The target was 2-amino-1-hydroxyethylphosphonate dioxygenase (glycine-forming), a bacterial enzyme, with the sequence: MPTPAQIIDSTFALYAHHGSDDYIGEAITQLEHMSQAAQLAMAEGFDDEVVLAAFFHDIGHLCGGDASMGGYGVVSHERIGAEYLRRCGFGERMARLVQYHVEAKRYLTLRQAGYYQRLSEASRRTLEYQGGVMSEAEADAFERDPLFEVSLRMREWDERAKEVGVPVVDLDGLKQRALALL

The starting binder was a nanobody of 125 residues: QVQLVESGGGVVQPGRSLRLSCAASGSISNIILLGWYRQAPGKQRELVASIITDVDFINYADSVKGRFTISRDNSKNTMYLQMNSLKPEDTAVYYCYALSVEYLSGGSYTVSEYWGQGTQVTVSS

The predicted pose of the binder on its target:
């Protein structure tokens, strides 16, 4: 049976190998994108579970996947990432926050005027593969989810985490935070 | 140098099965990901199935879910791909893949990729 330390080391080794790959449709790497999301969560004062959910939010692209959304990443990466994190032993709050970052996009395209037009081309193109604009019934259910508000914050960080030239977060520090949650 | 070797490819009729095997020529320590990839003529290489080994997390391409099964036998250092209900669109060269890590003192590590040479699978009437 692998130890928590071994699981964390292997998970972060996936980032070292695949994280230098270009973030699909953007000028930054996948590691840079996920690092910036974690930094934004930290800057807003969220707990480690939310910070690591922000860091891991796109980890499904690193689980051996290839481009399958017309060159825009792995279909269902949010679901794949959430399941991988559950398998690692992380809690449901983290897994659901990772899964819901796509649901938050679908929600905002329904409920926020102008949101669709403000999406990057990559985010707009992937929406079609991800189930499209949320239905009214889906949106009503999502609004009642206890994680609704944090999921909207997660989506905001995902949208903003595209800055060129921002240094990658202290990965050893994140490893220690992740290890403490197992 | 350690090499991965595929076997089990061939020509089969639609609806039939094949089982691919992948063996290493020597030891590969600390494998963190195992996988099968395929490449059809004129197409990009694509994932078929993968295992993240520490937690046995298995991922399949949507096109093969329910038909293909990845497995491994650690005692034989061998990975398998059971391919059932084969379709003409499964025609491709199939490659096995391993990603390993070696942890160094001071918390750093080296990552190594291993690819097989490929085995042809042809599904035609």
């Amino acid at each position: 049976m692998p130890t928590p330390a071994q699981i964390i080391d292997s998970t972060f080794a996936l980032y070292a190998h695949h994280g230098s790959d270009d973030y699909i449709g953007e000028a930054i790497t996948q590691l840079e994108h996920m690092s910036q999301a974690a930094q934004l969560a930290m800057a807003e004062g969220f707990d480690d579970e939310v910070v690591l959910a922000a860091f891991f939010h796109d980890i499904g692209h690193l689980c051996g996947g290839d481009a399958s959304m017309g060159g825009y990443g792995v279909v269902s990466h949010e679901r794949i990432g959430a399941e991988y994190l559950r398998r690692c032993g992380f809690g449901e709050r983290m897994a659901r926050l990772v899964q819901y970052h796509v649901e938050a996009k679908r929600y905002l395209t329904l409920r926020q005027a102008g949101y669709y037009q403000r999406l990057s081309e990559a985010s707009r193109r992937t929406l079609e593969y991800q189930g499209g604009v949320m239905s009214e019934a889906e949106a009503d259910a999502f609004e009642r989810d206890p994680l609704f508000e944090v999921s909207l914050r997660m989506r905001e960080w995902d949208e903003r985490a595209k800055e060129v030239g921002v240094p990658v977060v202290d990965l050893d520090g994140l490893k220690q935070r992740a290890l403490a949650l197992l | 140098q350690v090499q991965l070797v595929e076997s089990g490819g061939g020509v089969v009729q639609p609806g039939r099965s094949l089982r691919l095997s992948c063996a290493a020529s020597g030891s590969i320590s600390n494998i963190i990901l195992l996988g099968w990839y395929r490449q059809a003529p004129g197409k990009q290489r694509e994932l078929v199935a993968s295992i993240i080994t520490d937690v046995d997390f298995i991922n399949y391409a949507d096109s093969v879910k329910g038909r293909f099964t990845i497995s491994r036998d650690n005692s034989k250092n061998t990975m398998y791909l059971q391919m059932n209900s084969l379709k003409p669109e499964d025609t491709a060269v199939y490659y096995c893949y391993a990603l390993s890590v070696e942890y160094l003192s001071g918390g750093s590590y080296t990552v190594s990729e291993y690819w097989g040479q490929g085995t042809q699978v042809t599904v035609s009437s």

The site lay mainly on the target's helical stretch from Gln6 to His17 and on a second helix running through Ile80, Tyr84 and Arg87, together with Cys63 and the loop beside it. In the starting complex, the binder's CDR2 rested against the second helix, CDR1 and CDR3 lay along the first, and framework residues met target Gly64. Residues are numbered sequentially along each chain, without an antibody numbering scheme. All structures and outcomes described here were computed, and no measurement of affinity supports them.

The first variant carried lysine in place of Tyr103, in CDR3, and was predicted to bind more tightly than the starting design. The tyrosine had lain against target Asp9. The lysine lost that contact and sat near target Lys175, a like charge, while binder Ile32 and Ile52 both reached target Leu14. A positive side chain might suit the neighbourhood of an aspartate, but no salt bridge appeared in this model, so the local contacts did not explain the gain. This variant became the running best.

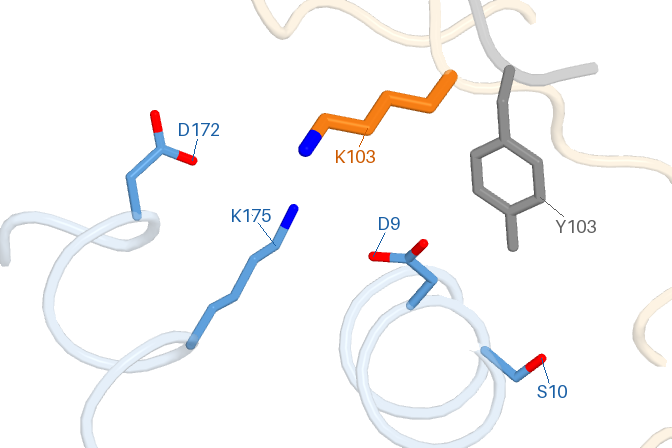
Lysine in place of Tyr103 near target Asp9 and Lys175, with the old side chain in gray, the new one in orange and the target's residues in blue. Here and below, any dashes link polar atoms that lie close in one sampled model; the description keeps to bonds found in a majority of the models.

Alanine in place of Val101, also in CDR3, ranked higher than the running best and was carried forward. The valine had packed against target Ala13, which the alanine only grazed. Elsewhere, binder Lys103 now formed a salt bridge with target Asp9 and the backbone of binder Gly107 hydrogen-bonded to target Lys175, although the new contacts with Leu14 disappeared. The smaller side chain may have allowed the loop to settle into a position that favored these polar interactions.

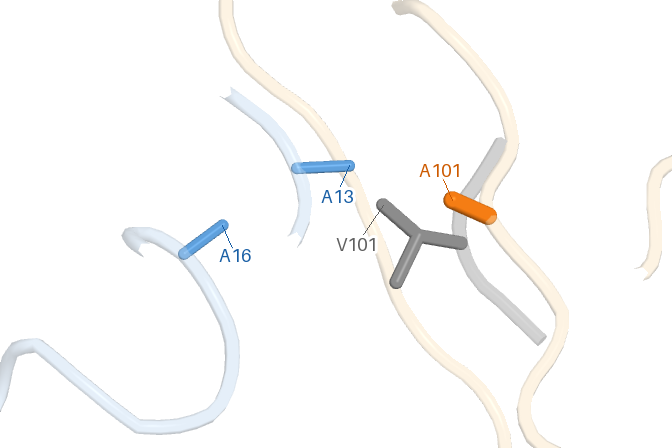
Alanine in place of Val101, with target Ala13 and Ala16.

With arginine in place of Ile52, in CDR2, predicted binding was weaker, and the isoleucine was retained. It had packed against target Cys63 and Tyr84. The arginine left Cys63, lay against Leu14 and Tyr84, and made hydrogen bonds to Ser10 and Tyr84, while binder Phe57 lost contact with target Arg87. The new bonds probably failed to repay the cost of drawing a charged group out of water into a largely nonpolar patch.

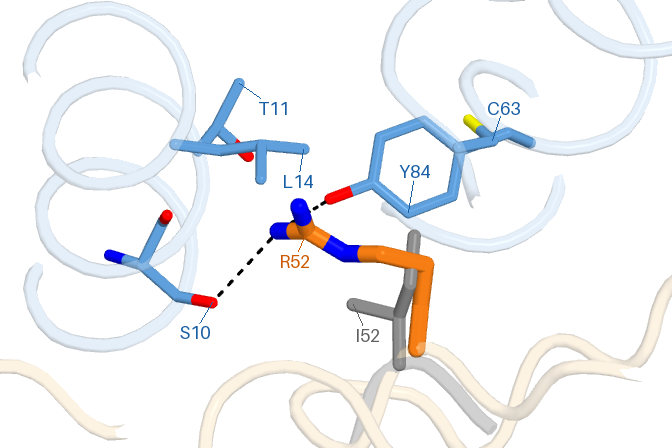
Arginine in place of Ile52, with target Ser10, Leu14, Cys63 and Tyr84.

Proline in place of Ile32 together with glutamine in place of Leu33, both in CDR1, was predicted to destabilize the complex, and neither was kept. The isoleucine had covered target Ser10 and Ala13, whereas the proline reached only Ser10. The leucine had merely brushed target Cys63 and Gly64, and the glutamine instead hydrogen-bonded to target His18. Lost nonpolar contact or proline's restriction of the backbone could have been responsible, but the two mutations were not tested separately.

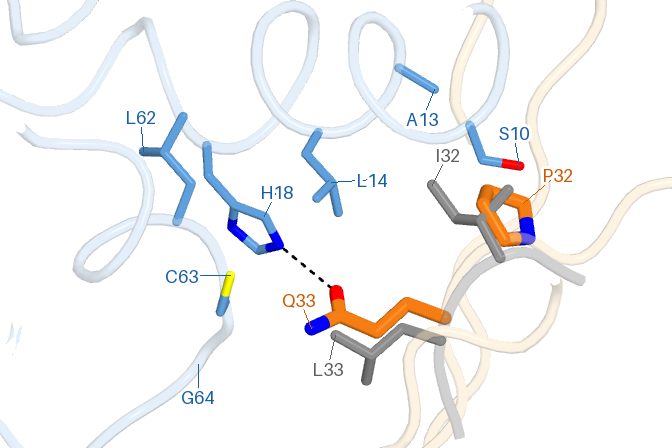
Proline in place of Ile32 and glutamine in place of Leu33, with target Ser10, Ala13, His18, Cys63 and Gly64.

Arginine in place of Glu113, in CDR3, left the ranking essentially unchanged and was not adopted. Like the glutamate, it lay against target His17 and hydrogen-bonded to it. It also bonded to that residue's backbone, while binder Tyr109 lost contact with target Ala16. Histidine can either donate or accept a hydrogen bond, which may explain why a reversal of charge was tolerated.

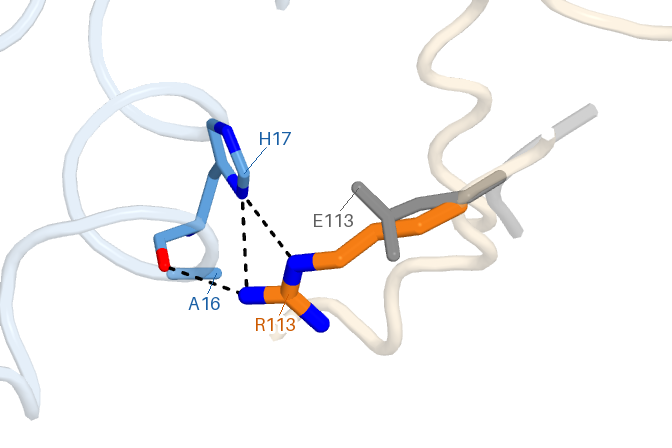
Arginine in place of Glu113, with target Ala16 and His17.

A variant combining methionine in place of Phe57, in CDR2, with serine in place of Gly107, in CDR3, ranked lower and was set aside. The phenylalanine had spanned target Cys63, Ile80, Glu83, Tyr84 and Arg87. The methionine kept all but Cys63, and binder Ser50 lost its hydrogen bond to that residue's backbone. At position 107, the glycine's backbone bond to target Lys175 gave way to serine bonds with Asp172 and contact with Leu171, as binder Gly106 took over the link to Lys175. A flexible chain may have filled the CDR2 site less well than a flat ring, although either mutation could have caused the decline.

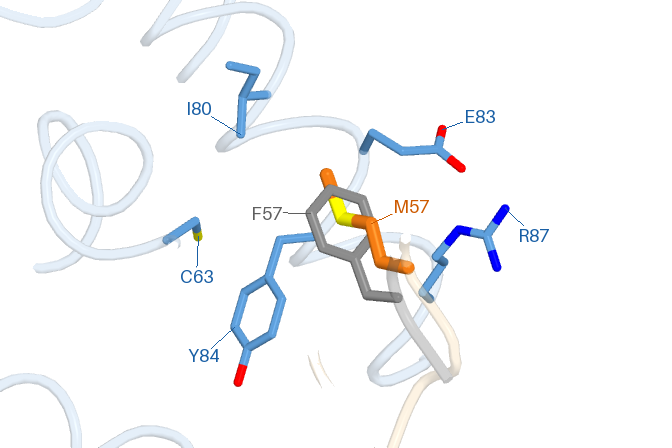
Methionine in place of Phe57, with target Cys63, Ile80, Glu83, Tyr84 and Arg87.

Serine in place of Tyr109, in CDR3, ranked far lower, and the tyrosine stayed. Its side chain had lain across target Asp9, Phe12, Ala13, Ala16 and Lys175, and it had made hydrogen bonds to Asp9 and Lys175. The serine variant could not be placed with confidence, so its contacts were unknown. Serine retains a hydroxyl but has neither the reach nor the surface of the ring, which suggested that the tyrosine anchored CDR3 on the helix.

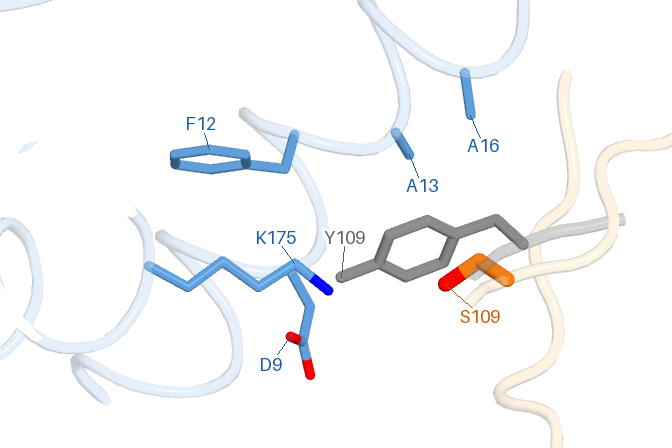
Serine in place of Tyr109, with target Asp9, Phe12, Ala13, Ala16 and Lys175.

Valine in place of Tyr97 and tyrosine in place of Gly107, both in CDR3, together gave a binder predicted to bind more weakly, and both were discarded. Tyr97 had only skimmed target His17, and the valine made no consistent contact with the target. The new tyrosine rested on target Asp172 and Lys175, but the backbone bond to Lys175 was lost, as was the packing of binder Tyr109 against it. Glycine may have suited the shape of this turn, though the change at position 97 could also have contributed.

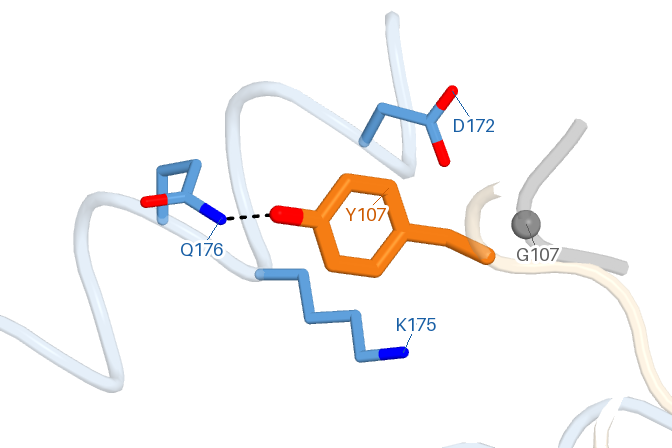
Tyrosine in place of Gly107, with target Asp172, Lys175 and Gln176.

Leucine in place of Phe57 was predicted to destabilize the complex severely and was rejected. The leucine still touched target Glu83, Tyr84 and Arg87 but no longer reached Cys63 or Ile80. Binder Leu47 came away from target Gly64 and Gly65, the bond from binder Ser50 to Cys63 broke, and binder Glu113 came close to the like-charged target Asp66. Nonpolar character alone was evidently insufficient. Consistent with the methionine variant, the broad ring appeared to help hold this side of the binder in position.

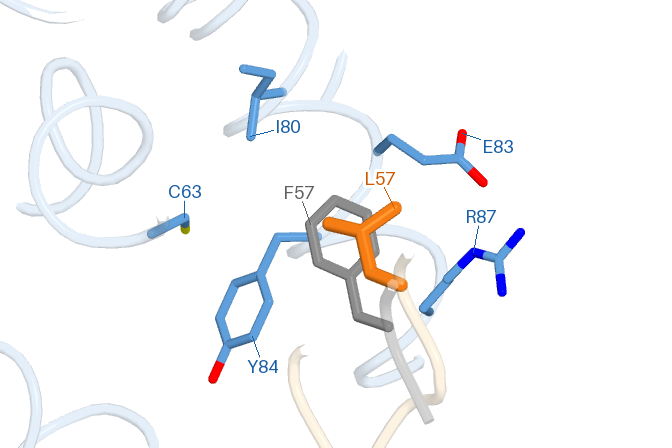
Leucine in place of Phe57, with target Cys63, Ile80, Glu83, Tyr84 and Arg87.

Threonine in place of Val111, in CDR3, was predicted to stabilize the complex, and this variant became the running best. The valine had simply packed against target His17. The threonine preserved that contact and added a hydrogen bond to the histidine, while binder Ile32 regained target Leu14. Because the two side chains are nearly the same shape, the hydroxyl probably supplied a polar partner without disturbing the fit.

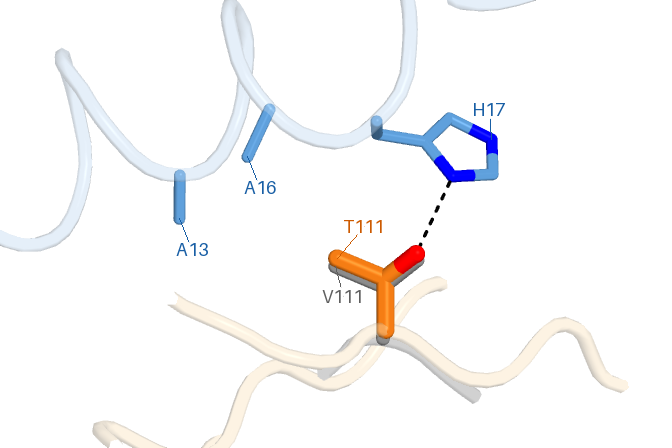
Threonine in place of Val111, with target Ala13, Ala16 and His17.

Leucine in place of Ile52 with valine in place of Asp54, both in CDR2, ranked higher, and the pair was carried forward. The leucine kept target Cys63 and Tyr84 and extended to Leu14. The valine gave up the aspartate's hydrogen bond to target Ser10 but packed against Pro2, Gln6, Ile7 and Ser10. Binder Val55 also gained target Cys88, while Ile32 lost Leu14 and Phe57 lost Cys63. Fuller nonpolar coverage, with one less charge to strip of water, was a plausible cause, but the share of each mutation was unknown.

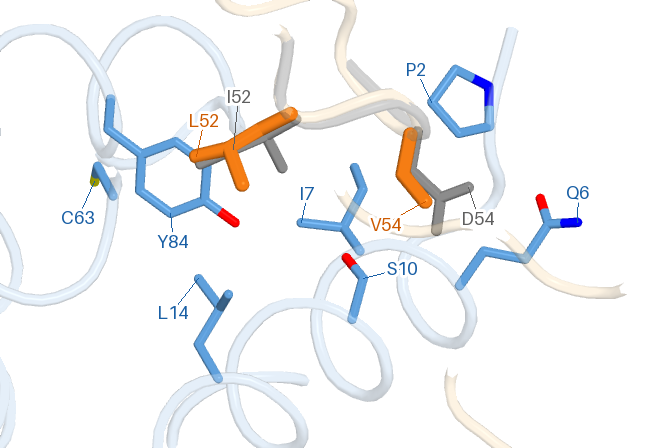
Leucine in place of Ile52 and valine in place of Asp54, with target Pro2, Ile7, Ser10, Leu14 and Tyr84.

Predicted binding was far weaker with valine in place of Tyr109 and leucine in place of Thr111, and neither CDR3 mutation was retained. The valine had no lasting contact with the target, leaving the tyrosine's packing and hydrogen bonds unreplaced. The leucine lay against target Ala16 and His17 but could not reproduce the threonine's hydrogen bond. Binder Lys103 also lost its packing on Asp9, and Gly107 its bond to Lys175. Given the earlier result with serine, removal of the tyrosine was probably the main cause.

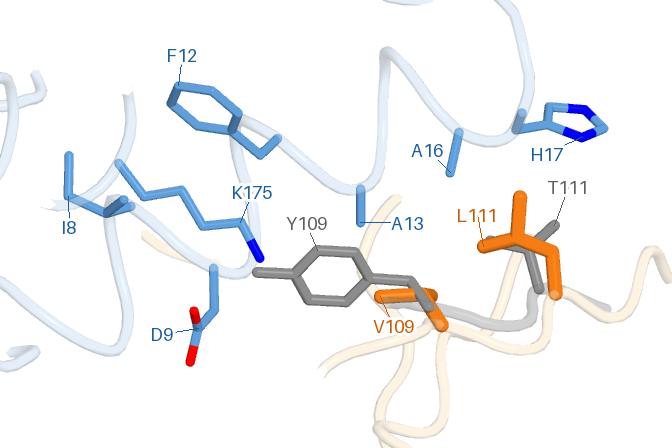
Valine in place of Tyr109 and leucine in place of Thr111, with target Asp9, Phe12, Ala13, His17 and Lys175.

Methionine in place of Leu52 ranked about level with the running best, which therefore kept its leucine. Both side chains contacted target Leu14, Cys63 and Tyr84, and the only loss was the contact between binder Tyr37 and target Asp66. Set beside the arginine result, this suggested that the patch favored nonpolar side chains but allowed some latitude in shape.

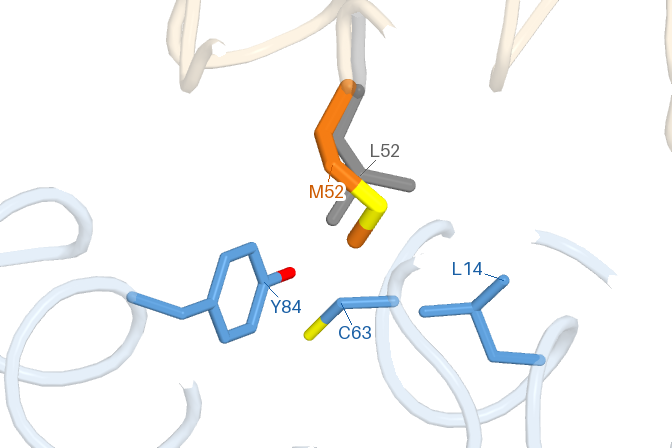
Methionine in place of Leu52, with target Leu14, Cys63 and Tyr84.

Aspartate in place of Glu113 made no appreciable difference to predicted binding and was not taken up. The shorter side chain still touched target His17 but no longer hydrogen-bonded to it, and binder Tyr37 again lost target Asp66. Since arginine had also been tolerated, neither the charge nor the hydrogen bond at position 113 appeared to matter much.

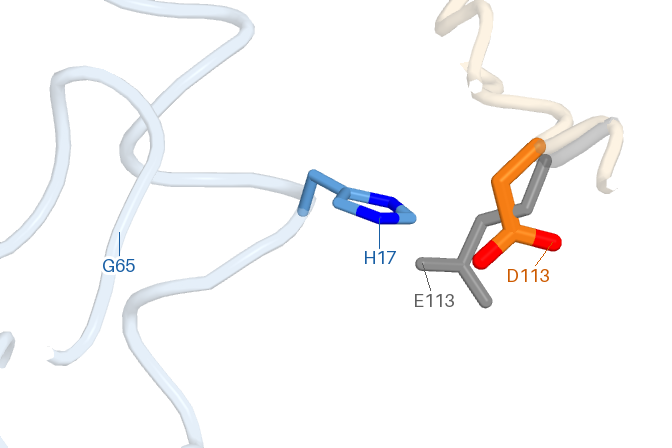
Aspartate in place of Glu113, with target His17 and Gly65.

Lysine in place of Ser50, in CDR2, was predicted to leave the stability of the complex much as it was, and the serine remained. The serine's bond to the backbone of target Cys63 was exchanged for lysine bonds to the backbones of Leu62 and Gly64, with packing on Cys63 and Gly64. At the same time, binder Tyr37 and Leu47 lost their hold on Gly64. The lysine seemed to replace existing contacts with this loop rather than add to them.

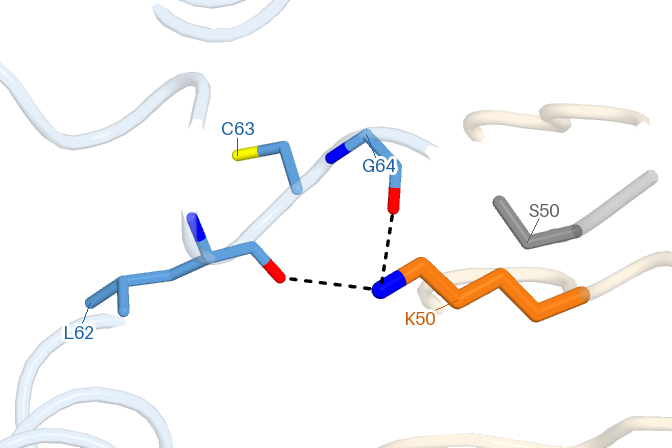
Lysine in place of Ser50, with target Leu62, Cys63 and Gly64.

The best design overall carried Leu52, Val54, Ala101, Lys103 and Thr111. It ranked far higher than the starting nanobody, and its interface was predicted with confidence. Its sequence was: QVQLVESGGGVVQPGRSLRLSCAASGSISNIILLGWYRQAPGKQRELVASILTVVDFINYADSVKGRFTISRDNSKNTMYLQMNSLKPEDTAVYYCYALSAEKLSGGSYTTSEYWGQGTQVTVSS

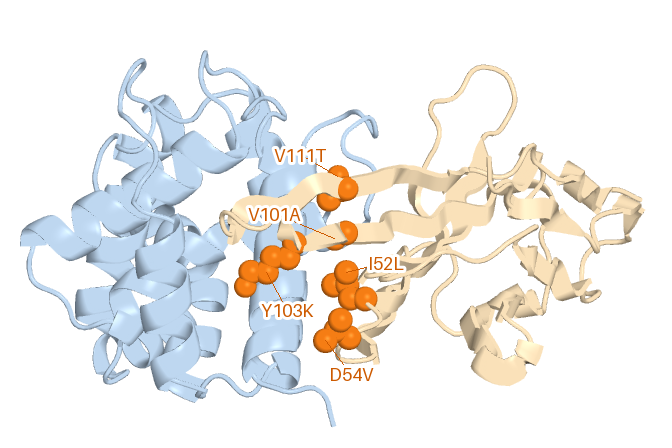
The final complex, with the target in pale blue, the binder in pale orange and the side chains that differ from the start as orange spheres.

Taken together, the predictions favored a binder anchored by two aromatic residues: Phe57 against target Ile80, Glu83, Tyr84 and Arg87, and Tyr109 across target Phe12, Ala13 and Ala16, with hydrogen bonds to Asp9 and Lys175. Between these anchors they favored a nonpolar CDR2, with leucine or methionine at position 52 and valines at 54 and 55 covering target Ile7, Leu14 and Tyr84. In CDR3, they preferred a small residue at 101, lysine at 103 near target Asp9, and threonine at 111 to bond with target His17. Positions 50 and 113 tolerated the polar alternatives tried. The changes to avoid were non-aromatic replacements for either anchor and arginine at 52, even though it added hydrogen bonds. Ile32, Leu33, Tyr97 and Gly107 also seemed best left alone, although the evidence for them came only from paired mutations.